# Side-chain changes in a minibinder against an SRPBCC family protein

The starting design is a 78-residue minibinder whose three helices, together with the loop between the first two, lie against a largely hydrophobic surface of an SRPBCC family protein from the Bacteroidota/Chlorobiota group. All structures, and the effect of each change on binding, are computed rather than measured.

Target sequence: MYHFEKSVIMNCPIERAFAFHTDTNNLKLISPSSVKTEIIKIELPMVLNSEVELDVTQFGIFKSYWKVKITQYKENEVIGDYMLKGPFKYWYHRHCFDTQAGKTIMTDRIDYKLPFGFLGDIAYALFAKKMIEKMFEFRHKKTKEILESKN

Starting design: MSEEKIRNLEEYIENAKRALRDMGRGKFNARAFREFFGIDEAISLDDITRMYAAATAAAIRKLEYRLRRARRARRARQ

Binder F28 and N29 in the loop and F33, F36 and F37 in helix 2 gather around target F59, with helix 2 also covering a target helix from F127 to M135. Helices 1 and 3 meet target I61, F62 and the loop from F116 to F118. Salt bridges join binder E11 to target K85 and binder K62 to target D121.

Each trial is compared with the baseline, the best design so far, and its changes are carried forward only if it ranks higher.

## Trial 1: E11->D

E11->D in helix 1 leaves the ranking about the same. Aspartate keeps the charge but has a shorter reach, and the salt bridge to target K85 disappears. That pairing appears to contribute little.

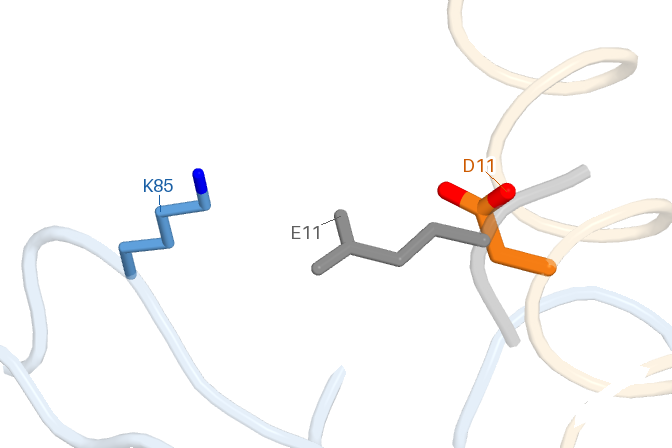
E11->D beside target K85, with the old side chain in gray, the new one in orange and target residues in blue. In every panel, a dashed line is a polar contact in that particular model; the text counts only contacts that most of the models share.

## Trial 2: F28->I

The loop change F28->I ranks lower. Phenylalanine rests against target F59 and I61, whereas the isoleucine variant cannot be placed reliably on the target. A smaller, branched side chain may be unable to cover the same surface.

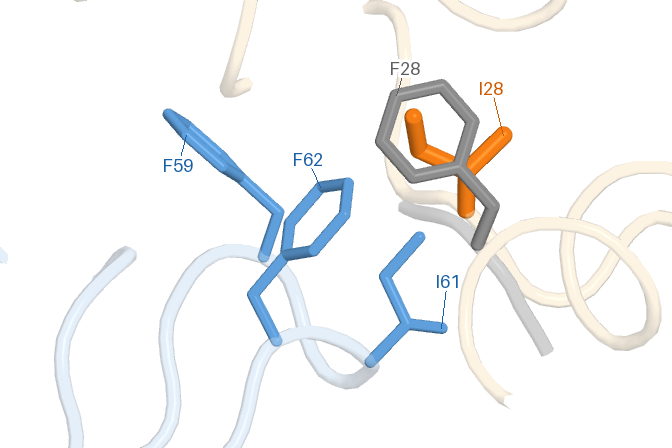
F28->I with target F59, I61 and F62.

## Trial 3: A32->Y

A32->Y in helix 2 is computed to be unfavorable. Alanine only grazes target S34 and F59. Tyrosine may be too bulky for this gap, although the variant's position is too uncertain to show it.

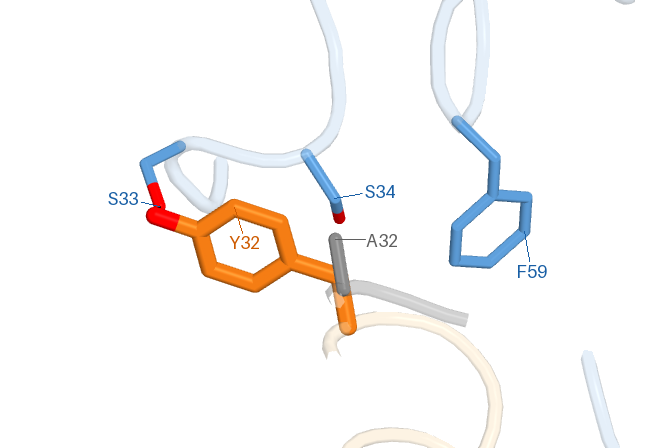
A32->Y with target S33, S34 and F59.

## Trial 4: K5->E

With K5->E in helix 1, the design ranks higher and becomes the baseline. Lysine lies against target F116, while glutamate only brushes that residue and target K89. Binder F36 also gains contact with target P32. A negative charge plausibly suits the neighborhood of K89 better, though no salt bridge appears.

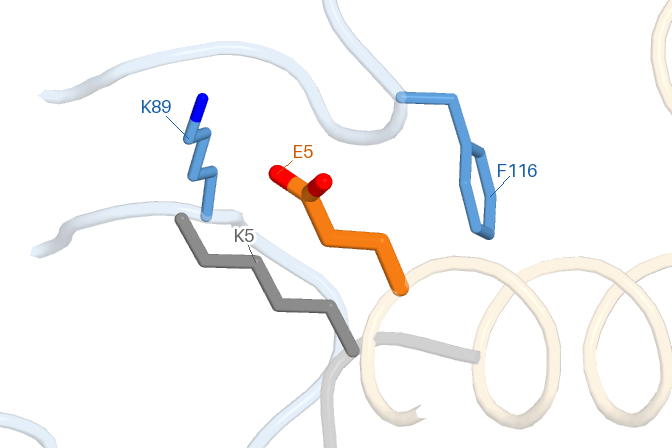
K5->E with target K89 and F116.

## Trial 5: K62->H and L63->E

Together, K62->H and L63->E in helix 3 rank lower. In the baseline, binder K62 pairs with target D121 and L63 has no persistent contact; the variant yields no dependable arrangement. Removing a positive charge and adding a negative one near the target aspartate could both hurt, and the trial does not separate them.

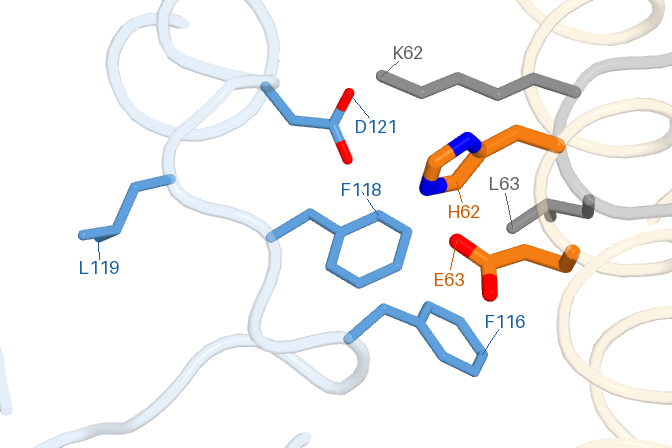
K62->H and L63->E with target F116, F118, L119 and D121.

## Trial 6: A32->Q

A32->Q is computed to be roughly neutral. Where alanine scarcely reaches the target, glutamine meets target S34 and hydrogen-bonds to the backbone of target S33. The cost of ordering and desolvating a flexible polar side chain may offset these contacts.

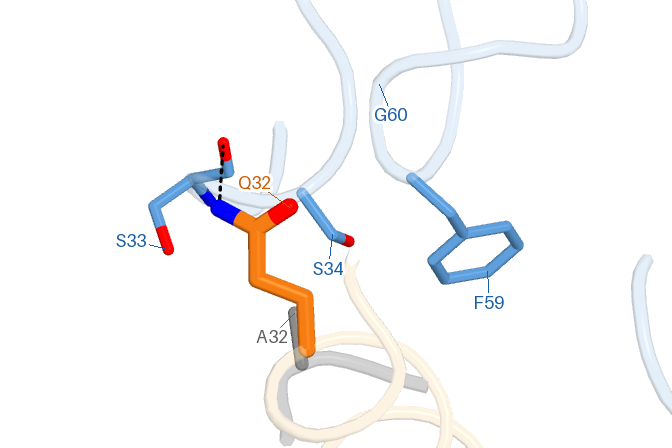
A32->Q with target S33, S34, F59 and G60.

## Trial 7: L63->M

L63->M ranks about level with the baseline. Methionine settles against target G117 and F118, where the baseline leucine makes no lasting contact. Leucine does reach both in the starting design, so the two side chains may be nearly interchangeable here.

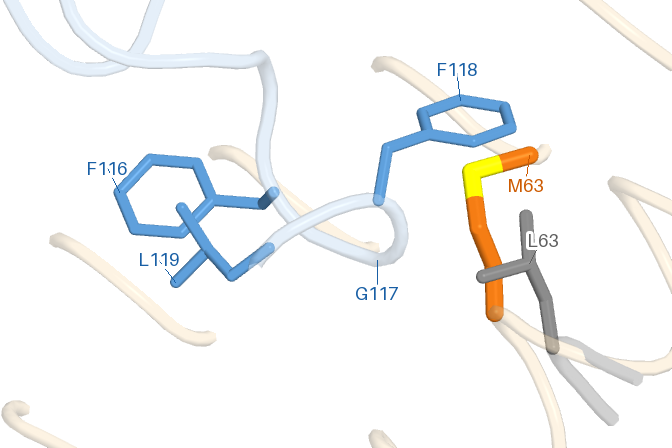
L63->M with target F116, G117, F118 and L119.

## Trial 8: F33->I

F33->I in helix 2 ranks far lower. The phenylalanine spans target F59 and F127, and with isoleucine the complex is no longer modelled with confidence. The ring's reach seems necessary to link the target's loop and helix.

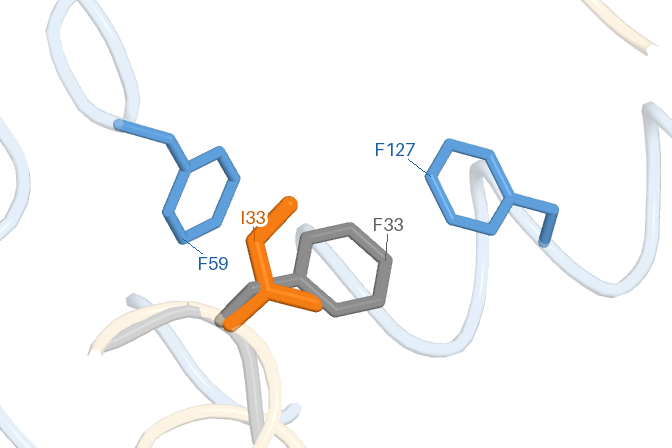
F33->I with target F59 and F127.

## Trial 9: N29->W and A32->L

The combination of N29->W and A32->L is computed to be strongly unfavorable. In the baseline, binder N29 lies against target F59 and shares a backbone hydrogen bond with it, with binder A32 close by. The variant has no reliable placement. Added bulk may disturb this close approach, but neither change can be singled out.

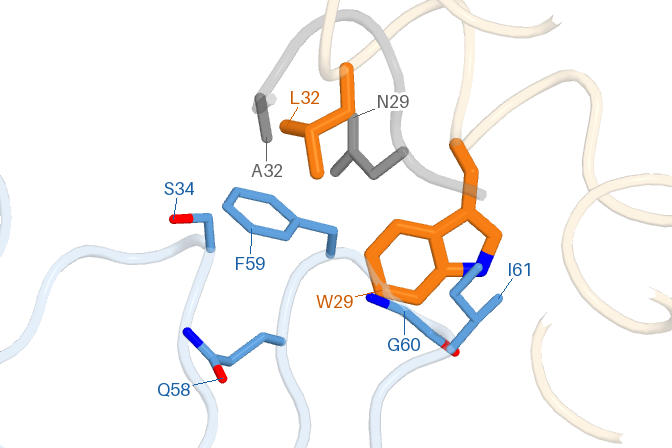
N29->W and A32->L, overlaid on the earlier design's pose, with target S34, Q58, F59, G60 and I61.

## Trial 10: Y52->M

Y52->M in helix 3 ranks far higher and joins K5->E in the baseline. Tyrosine contacts target F62 and F127, whereas methionine keeps only F62. The contacts alone do not explain so large a gain. A flexible, nonpolar side chain may fit this aromatic surface more easily than a rigid ring bearing a hydroxyl.

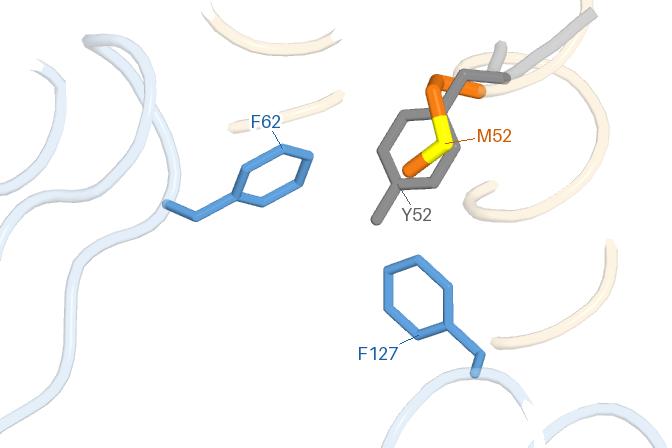
Y52->M with target F62 and F127.

## Trial 11: N8->E

After N8->E in helix 1, the ranking is essentially unchanged. Both side chains lie against target F116. Elsewhere, binder A32 meets target S34 and binder R66 hydrogen-bonds to the backbone of target F116, without evident benefit.

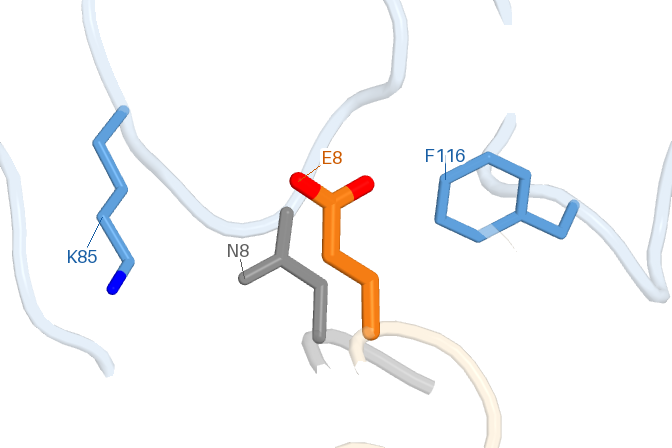
N8->E with target K85 and F116.

## Trial 12: Y12->M

Y12->M in helix 1 is computed to be about neutral. Tyrosine contacts target P115 and F116 and hydrogen-bonds to target Y124. Methionine instead rests on target P115 and F118, suggesting that different hydrophobic contacts along this loop serve equally well.

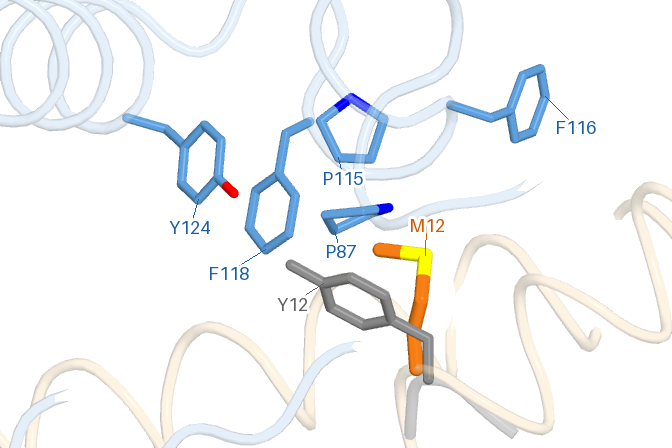
Y12->M with target P87, P115, F116, F118 and Y124.

## Trial 13: K27->F

The loop change K27->F makes little difference to the ranking. Like lysine, phenylalanine only skims target F59, G60 and I61. The position seems too peripheral for a hydrophobic ring to bury useful surface.

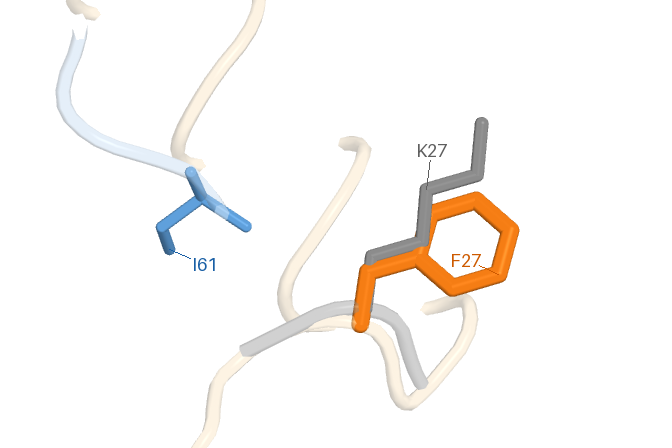
K27->F with target I61.

## Trial 14: A19->L and A32->Y

Pairing A19->L in helix 1 with A32->Y ranks far lower. Leucine adds target I61 to alanine's contact with target F62, and tyrosine reaches target S33 and S34. However, binder E11, Y12 and M23 lose their respective interactions with target K85, Y124 and F62, as though the extra bulk shifts the binder. A32->Y is unfavorable alone in trial 3, but the share of A19->L is unknown.

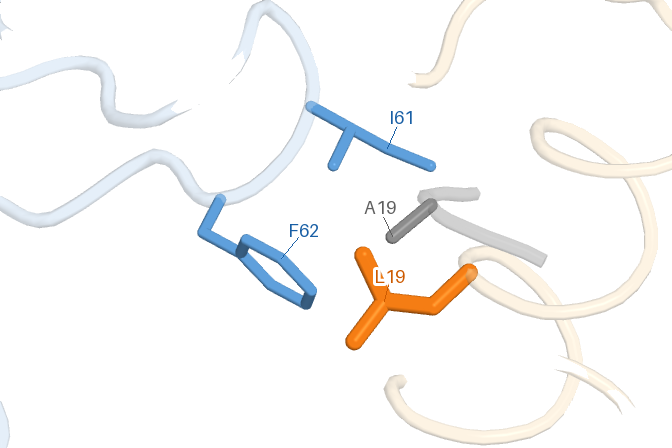
A19->L with target I61 and F62.

## Trial 15: Y12->F

Y12->F ranks about the same as the baseline. Without the hydroxyl, the hydrogen bond to target Y124 is gone, and the ring trades target P115 and F116 for F118. As with methionine, the bond appears dispensable when a hydrophobic side chain remains.

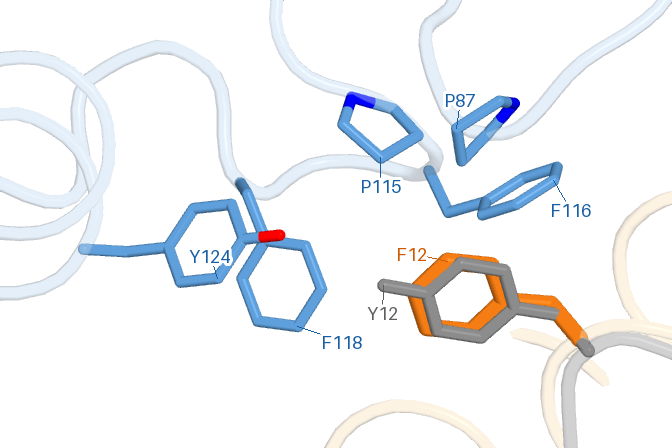
Y12->F with target P87, P115, F116, F118 and Y124.

## Trial 16: L9->F and F28->V

L9->F in helix 1, combined with F28->V, is computed to be strongly unfavorable. Binder F9 keeps leucine's contact with target F116 and adds G117, but valine retains only I61 of the target's F59, I61 and F62. Binder M52 also loses target F62, and binder E11 its salt bridge. New contacts from binder A32 and F36 to target S34, and from binder R66 to the target G117 backbone, do not compensate. Trial 2 makes the loss of the F28 ring a likely contributor, although it is not isolated here.

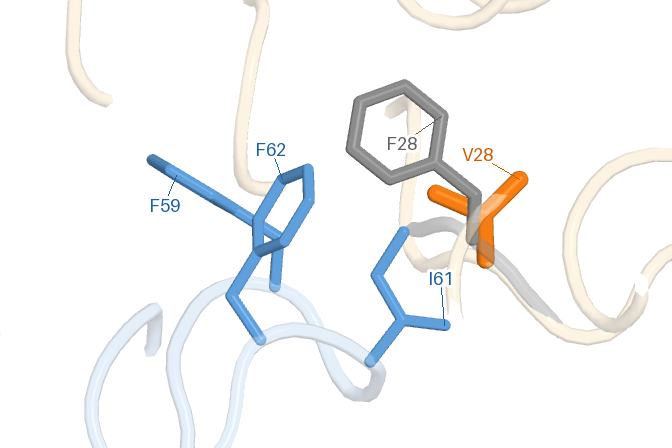
F28->V with target F59, I61 and F62.

## Trial 17: N8->E and M23->V

N8->E and M23->V, both in helix 1, rank higher together and enter the baseline. Glutamate touches target F116 more lightly than asparagine does. Methionine lies against target I61 and F62, whereas valine just reaches I61, and binder F28 also loses target F62. These sparser contacts do not explain the gain. Because N8->E alone is neutral, the result points to M23->V or to the combination, perhaps through relief of crowding.

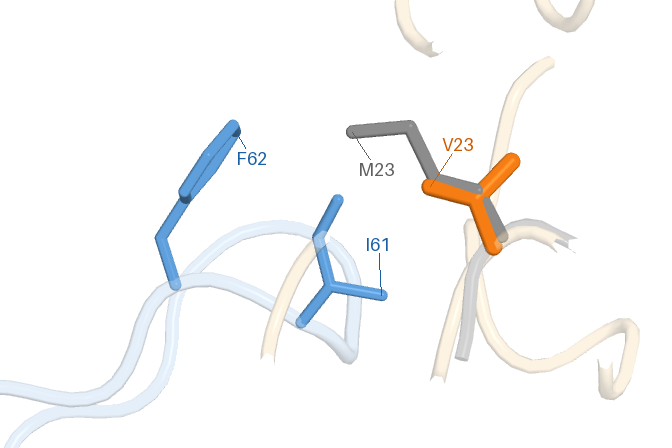
M23->V with target I61 and F62.

## Trial 18: F33->I and F36->Y

With F33->I and F36->Y in helix 2, the design ranks far lower. Isoleucine keeps target F59 but loses target F127, and binder F37 loses F59. Tyrosine preserves most contacts of binder F36 and hydrogen-bonds to the backbone of target M131 and M135. These bonds evidently do not rescue F33->I, which is strongly unfavorable alone in trial 8; the effect of F36->Y itself remains open.

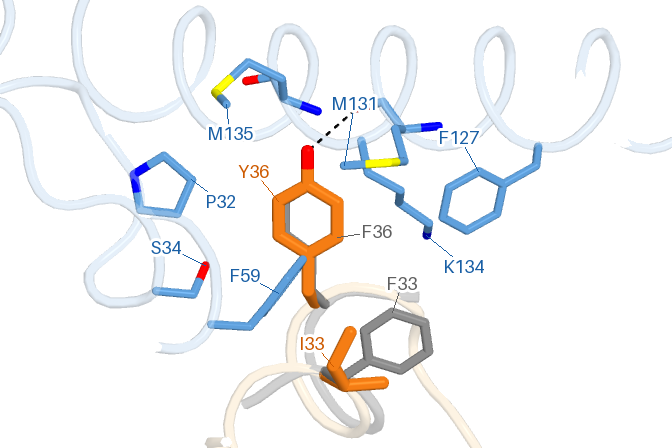
F33->I and F36->Y with target P32, F59, F127, M131, K134 and M135.

## Trial 19: F33->P

F33->P is computed to be highly unfavorable. Proline still touches target F59 but not F127, and binder N29 loses both its packing and its backbone hydrogen bond with F59, although binder A32 now meets that residue. Beyond removing the aromatic ring, proline may distort helix 2 and the preceding loop.

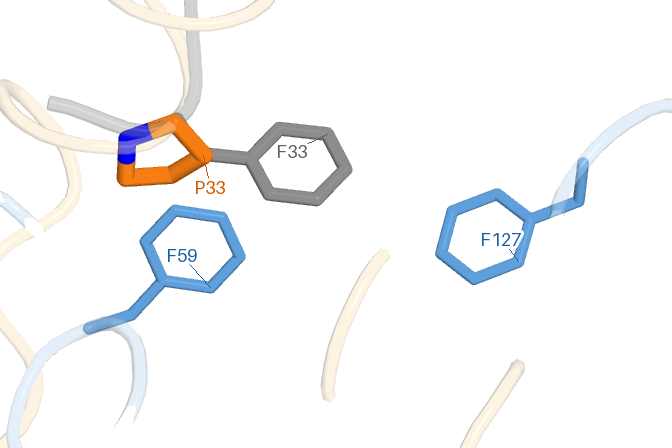
F33->P with target F59 and F127.

## The final design

The best design is that of trial 17, which carries K5->E, N8->E, M23->V and Y52->M. It ranks far higher than the start, and its interface is predicted with confidence.

Final sequence: MSEEEIRELEEYIENAKRALRDVGRGKFNARAFREFFGIDEAISLDDITRMMAAATAAAIRKLEYRLRRARRARRARQ

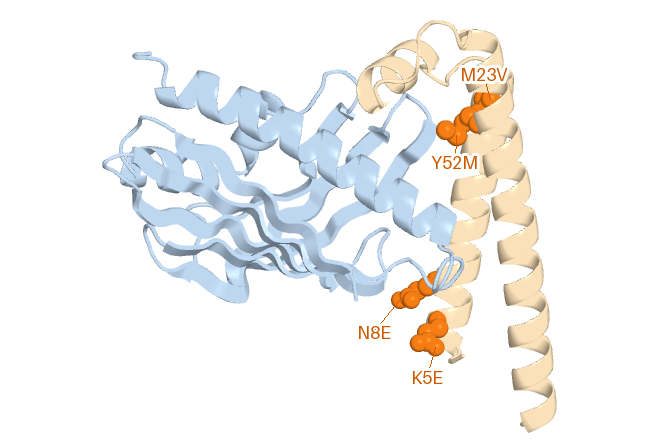
The final complex, with the target in pale blue, the binder in pale orange and side chains that differ from the start as orange spheres.

## What this target wants from a binder

The predictions favor an aromatic cluster around target F59. Binder positions 28 and 33 do best with phenylalanine, and every variant replacing either ranks lower. Binder F36 and F37 extend the cluster onto the target helix, N29 supplies a backbone hydrogen bond, and K62 pairs with target D121, although none of these is tested alone.

Near target I61 and F62, leaner nonpolar side chains are favored: methionine at binder position 52 and, alongside E8, valine at 23. Glutamate is preferred to lysine at binder position 5, near target K89. Binder position 12 accepts tyrosine, phenylalanine or methionine, and position 63 leucine or methionine.

The predictions argue against branched aliphatic residues at binder positions 28 and 33, proline at 33, and tyrosine at 32, where alanine or glutamine suffices. Extra peripheral contacts do not by themselves improve predicted binding, which appears to depend more on an intact aromatic cluster with well-fitting side chains around it.